# Nanobody mutations against an actinomycete monooxygenase

The target was a monooxygenase from Actinomycetes.

Target sequence: MSNGGVTFVNRFTVKGDPEEFERAFAQVAKFMADQPGIKGYTLSRHTEDPQQYVNIALWEDAKALRAAVSHPEFGSHVGALRQLAVSTSDLYQDRHRVQG

Starting nanobody, numbered sequentially along the chain: QVQLVESGGGLVQAGGSLRLSCAASGFISGLLYAWWYRQAPGKEREWVAAILISGGSAWYADSVKGRFTISRDNAKNTVYLQMNSLKPEDTAVYYCNVMRIAEDDSLKDYWGQGTQVTVSA

All structures here were predicted and all binding outcomes inferred from them, with nothing measured.

## Design 1: D105E/K108H

Both mutations fell in CDR3 of the starting nanobody, the first template, which had no reliable pose from which to read contacts. The design was predicted to bind worse. It could not be placed either, leaving the loss unexplained.

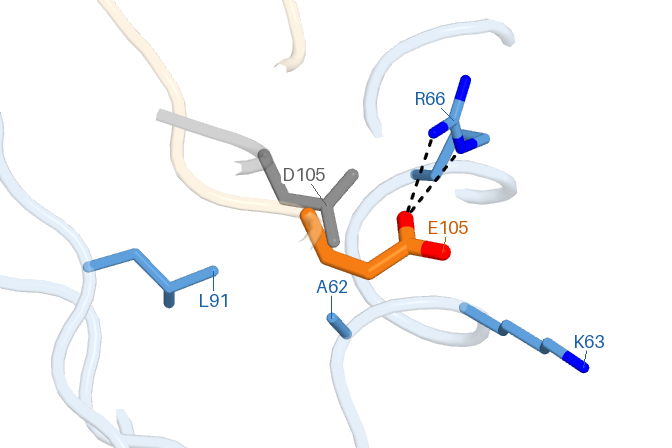
D105E with target Ala62, Lys63, Arg66 and Leu91 (old side chain gray, new one orange, target residues blue). Here and below, any dashes link polar atoms that lie close in one sampled model; the description keeps to bonds found in a majority of the models.

## Design 2: S57W/D105V

Hydrophobic residues replaced Ser57 in CDR2 and Asp105 in CDR3, neither of which had known partners. Predicted binding stayed about the same. The pose remained uncertain, and the template was kept.

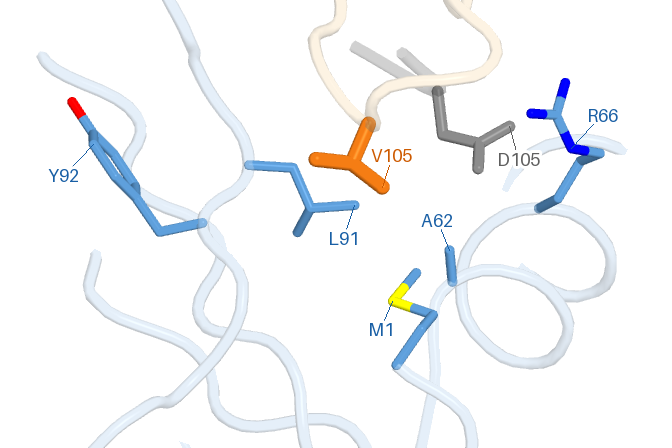
D105V with target Ala62, Arg66, Leu91 and Tyr92.

## Design 3: L32R/N97R

Leu32 in CDR1 and Asn97 in CDR3, both without assignable contacts, became arginines. A weaker binder was expected, and the mutations were dropped. No dependable pose showed what the added charges faced.

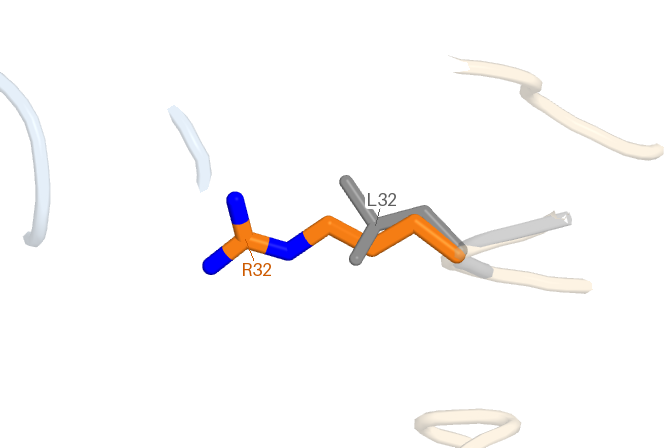
L32R, with the template overlaid on the new pose and no target residue close enough to draw.

## Design 4: I101W/L107T

In the still unplaced CDR3, Ile101 grew to tryptophan and Leu107 shrank to threonine. This design was predicted to bind about as well as the template, which stayed. Its position on the target was still unresolved.

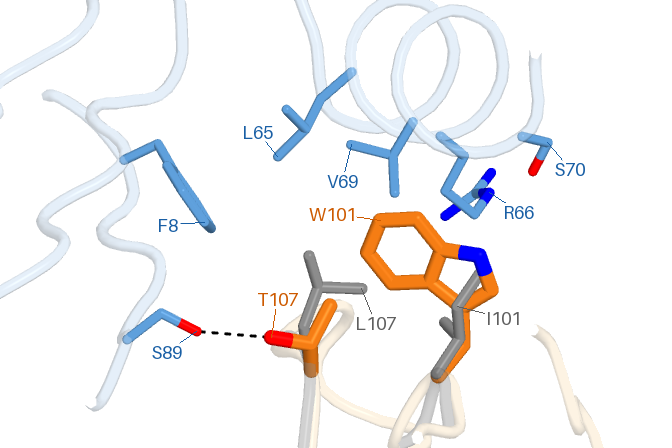
I101W/L107T with target Phe8, Leu65, Arg66 and Val69.

## Design 5: L52G/N97E

Leu52 in CDR2 lost its side chain and Asn97 in CDR3 became acidic; neither had defined contacts. The pair was predicted to bind worse and was discarded, with no trustworthy pose to explain why.

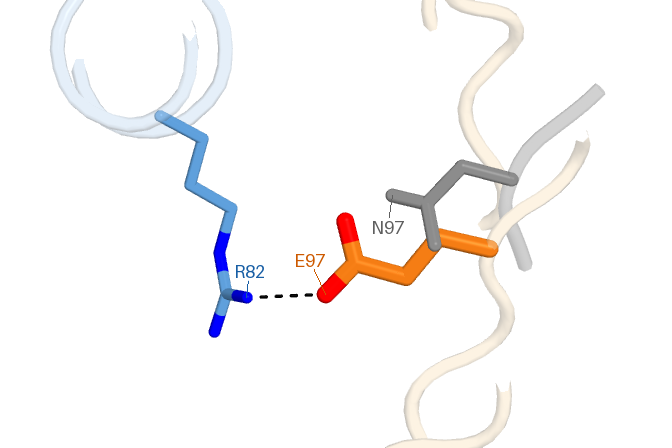
N97E with target Arg82.

## Design 6: Y33W/L107Y

Larger aromatics replaced Tyr33 in CDR1 and Leu107 in CDR3, whose partners were unknown. The result was expected to be a far stronger binder and became the template.

A clear pose emerged. Trp33 hydrogen-bonded to the backbone of target Val69 and lay against target Pro72, Phe74 and Gly75, while Tyr107 covered target Leu65 and Val69. The rings probably anchored the nanobody on this largely nonpolar surface, though their contributions could not be separated.

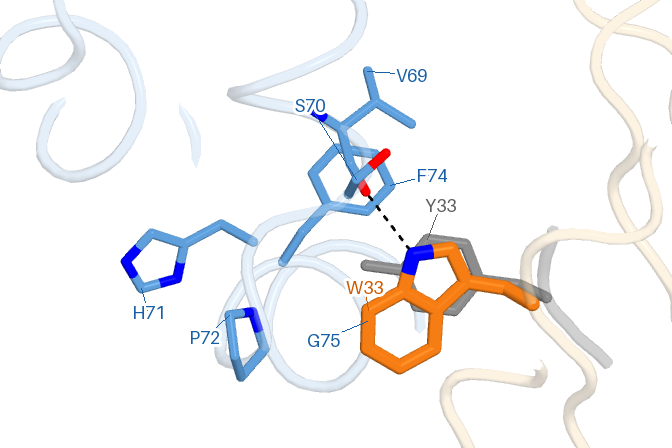
Y33W with target Val69, Pro72, Phe74 and Gly75.

## Design 7: L32F/L52S

Binder Leu32, which rested on target Val69, became phenylalanine, and Leu52, which grazed target Ser70 and Pro72, became serine. Binding was predicted to be far worse, so design 6 remained the template. The pose became uncertain, perhaps from crowding by the new ring or from lost support in CDR2.

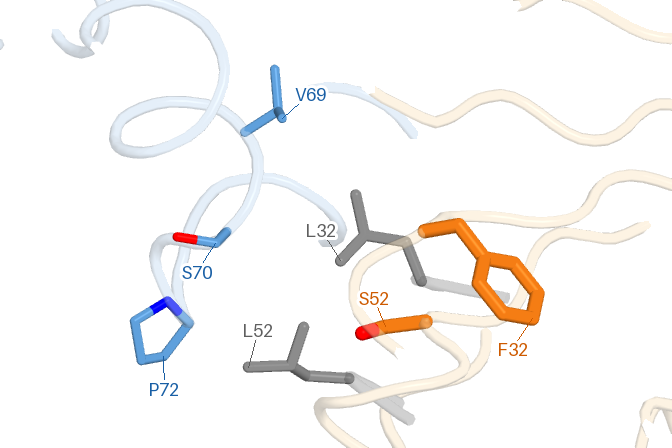
L32F/L52S with target Val69, Ser70 and Pro72.

## Design 8: S106Q/K108R

Ser106 and Lys108 in CDR3, neither in consistent contact with the target, became glutamine and arginine. The design was predicted to bind better, and both mutations were carried forward.

Gln106 leaned on target Leu91 and hydrogen-bonded to its backbone. Arg108 bonded to the backbone of target Ser89 and formed a salt bridge with target Asp90. Reaching this strand apparently outweighed the loss of CDR2 contacts with target Pro72.

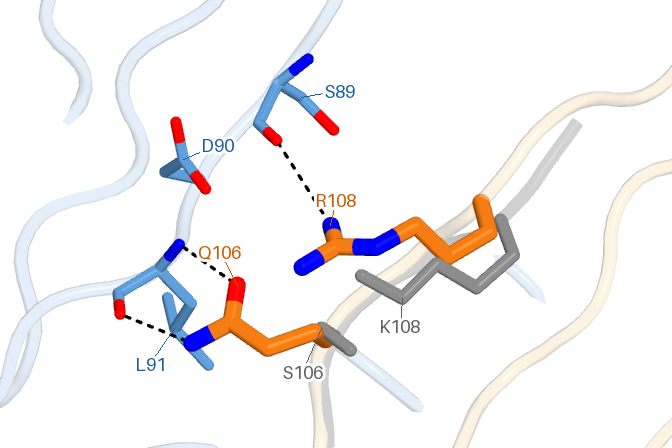
S106Q/K108R with target Ser89, Asp90 and Leu91.

## Design 9: A34V/I101L

Valine replaced Ala34 in CDR1, which had no lasting target contact, and leucine replaced Ile101, which lay against target Arg66. Expected binding was essentially unchanged, and design 8 was retained. Val34 found no partner and Leu101 kept the same one, consistent with a conservative exchange.

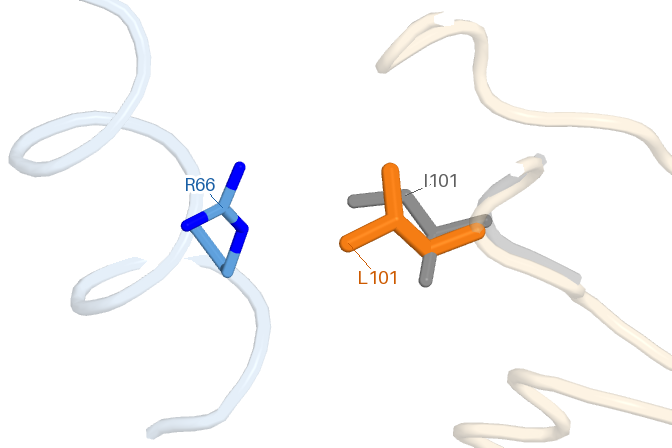
I101L with target Arg66.

## Design 10: I28T/L52Q

Ile28 in CDR1, with no regular partner, became threonine, and Leu52, at the fringe of target Ser70 and Pro72, became glutamine. A stronger binder was expected, making this the new template.

Gln52 hydrogen-bonded to the backbone of target Ser70, and binder Trp59 regained its bond to the backbone of target Pro72. Binder Leu32 and Asp105 lost their contacts with target Val69 and Arg66, respectively. Since Thr28 stayed uninvolved, the glutamine was the likelier contributor, though it was not tested alone.

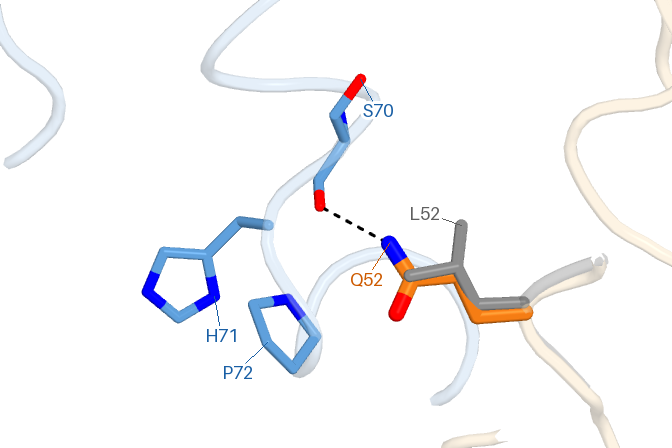
L52Q with target Ser70, His71 and Pro72.

## Design 11: W35Q/I101T

Smaller polar residues replaced Trp35 in CDR1 and Ile101 in CDR3. Trp35 had bonded to the backbone of target Gly75 and spanned target Gly75, Val78, Gly79 and Arg82; Ile101 had touched target Arg66. Predicted to bind far worse, the design was dropped. It had no reliable pose, plausibly because too much nonpolar packing had been removed.

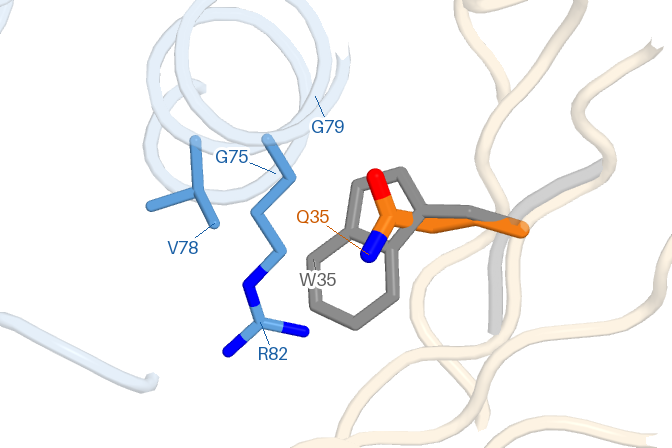
W35Q overlaid on the template's pose, with target Gly75, Val78, Gly79 and Arg82.

## Design 12: S57R/N97F

Binder Ser57, resting on target Pro72, became arginine, and Asn97, hydrogen-bonded to target Arg82, became phenylalanine. This was expected to be a weaker binder and was not kept.

Both new residues touched the same partners, but Phe97 could not supply the hydrogen bond. Binder Trp35 also lost touch with target Arg82, and Trp59 lost its bond to target Pro72. Any of these losses may have mattered.

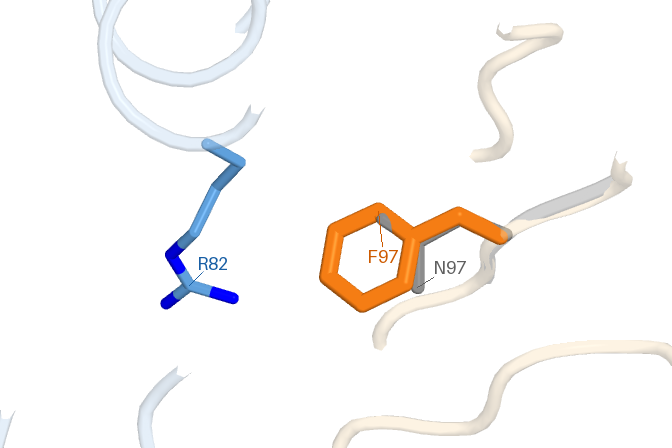
N97F with target Arg82.

## Design 13: Q52L/I101R

Binder Gln52, bonded to the backbone of target Ser70, reverted to leucine, while Ile101, against target Arg66, became arginine. The prediction was for far worse binding, and the template stood. No credible pose remained. Leucine could not make the side-chain hydrogen bond, and Arg101 may have been repelled by target Arg66.

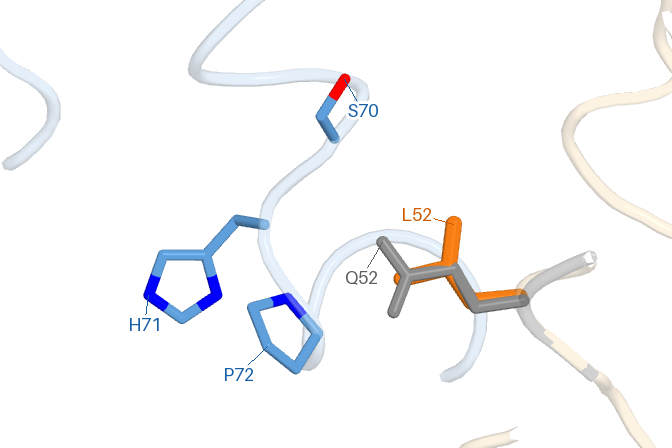
Q52L overlaid on the template's pose, with target Ser70, His71 and Pro72.

## Design 14: W35V/D109S

Valine replaced binder Trp35, which lay along the target helix from Gly75 to Arg82, and serine replaced Asp109, the CDR3 salt-bridge partner of target Arg82. The design was expected to be a much weaker binder and was set aside. It could not be placed reliably, probably because two holds on one helix went together.

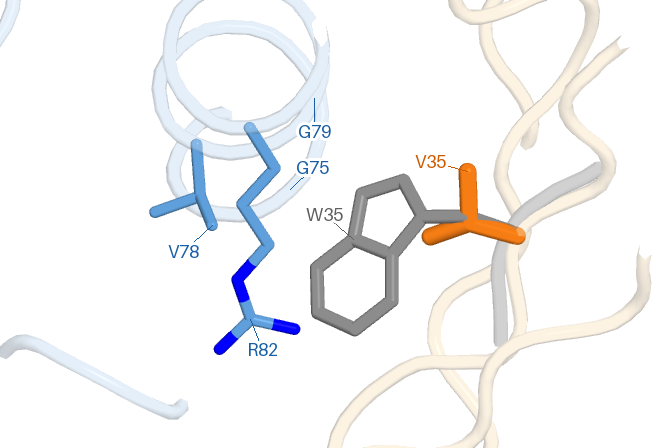
W35V overlaid on the template's pose, with target Gly75, Val78, Gly79 and Arg82.

## Design 15: S57D/Y107S

Binder Ser57, on target Pro72, became aspartate, and Tyr107, then covering target Leu65, Arg66 and Val69, became serine. This pair was predicted to bind far worse and was not adopted.

The nanobody shifted. Asp57 had no stable partner, and Ser107 met target Leu91, forming a hydrogen bond between their backbones. Binder Trp33 left target Pro72, and Trp35 left target Gly75, suggesting that the new contact came at the expense of the aromatic anchors.

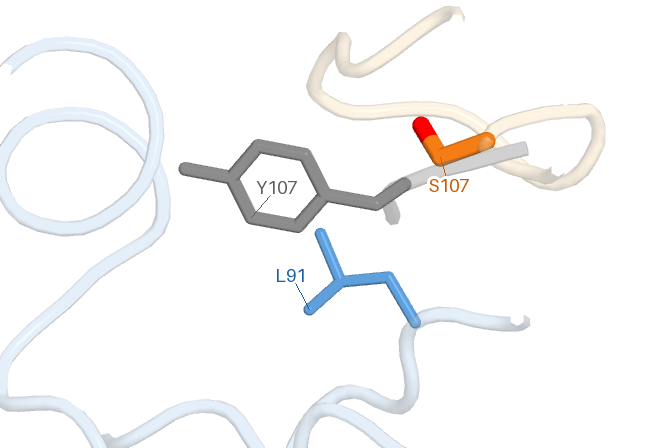
Y107S with target Leu91, the template overlaid on the new pose.

## Design 16: S57D/Y107N

S57D was repeated beside target Pro72, and asparagine replaced the Tyr107 ring on target Leu65, Arg66 and Val69. Again a far weaker binder was expected, leaving the template unchanged. The pose moved, Asn107 touched target Leu91, and the same tryptophan contacts disappeared. Small polar residues may have been unable to stand in for the ring, but the shared Asp57 could also have been responsible.

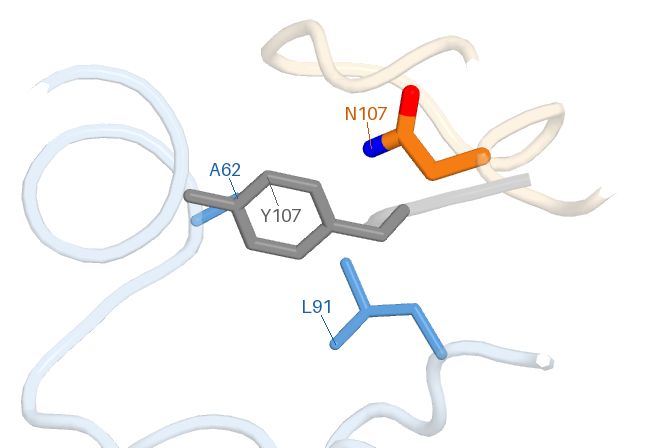
Y107N with target Ala62 and Leu91, the template overlaid on the new pose.

## Design 17: Q52L/Y107L

The starting leucines returned in place of Gln52, bonded to target Ser70, and Tyr107, on target Leu65, Arg66 and Val69. The design was predicted to bind much worse and was rejected.

Leu52 touched target Pro72, and Leu107 touched target Phe8 and Val69. These nonpolar contacts apparently did not make up for the hydrogen bond and the ring, even with Trp33 present.

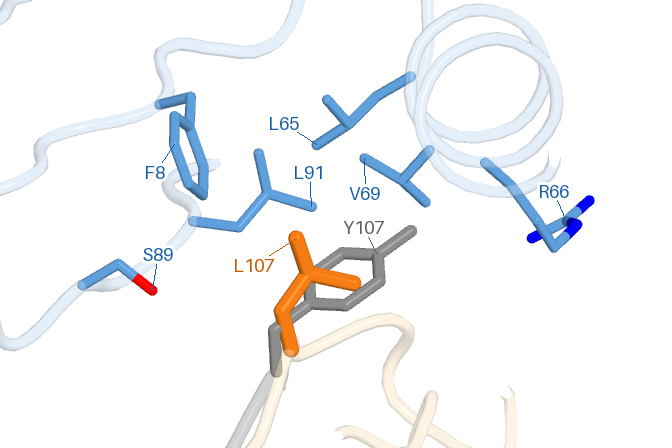
Y107L with target Phe8, Leu65, Arg66 and Val69.

## The Y33W/L107Y/S106Q/K108R/I28T/L52Q nanobody

Design 10 was the best overall and was predicted to bind far better than the start, with a confidently modelled interface.

Final sequence: QVQLVESGGGLVQAGGSLRLSCAASGFTSGLLWAWWYRQAPGKEREWVAAIQISGGSAWYADSVKGRFTISRDNAKNTVYLQMNSLKPEDTAVYYCNVMRIAEDDQYRDYWGQGTQVTVSA

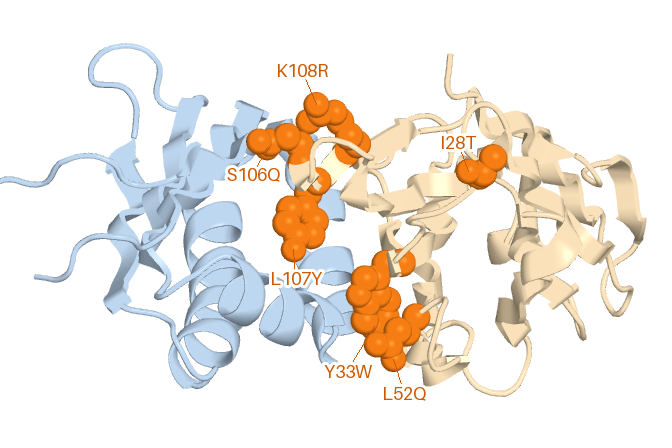
The final complex, with the target pale blue, the binder pale orange and the side chains that differ from the start as orange spheres.

## What the predictions favored

The predictions favored broad aromatic side chains across the target's mostly helical surface from Leu65 to Gln83. Binder Trp33, Trp35 and Tyr107 appeared central, supported by Tyr37, Trp47 and Trp59, which were never varied. Several combined packing with a hydrogen bond to the target's backbone.

Around them, the preferred residues were polar: Gln52 and Gln106 for the backbone of target Ser70 and Leu91, and Asn97 and Asp109 for target Arg82. Binder Arg108 arrived with a predicted gain, but its contacts were not evident in the final interface. At binder position 101, either isoleucine or leucine suited target Arg66.

Because mutations came in pairs, the warnings for single positions were tentative. The predictions argued against shrinking binder Trp35 or Tyr107, replacing Gln52, Asn97 or Asp109, or introducing Asp57, Thr101 or Arg101. New contacts were poor compensation when the aromatic residues lost their hold on the helices.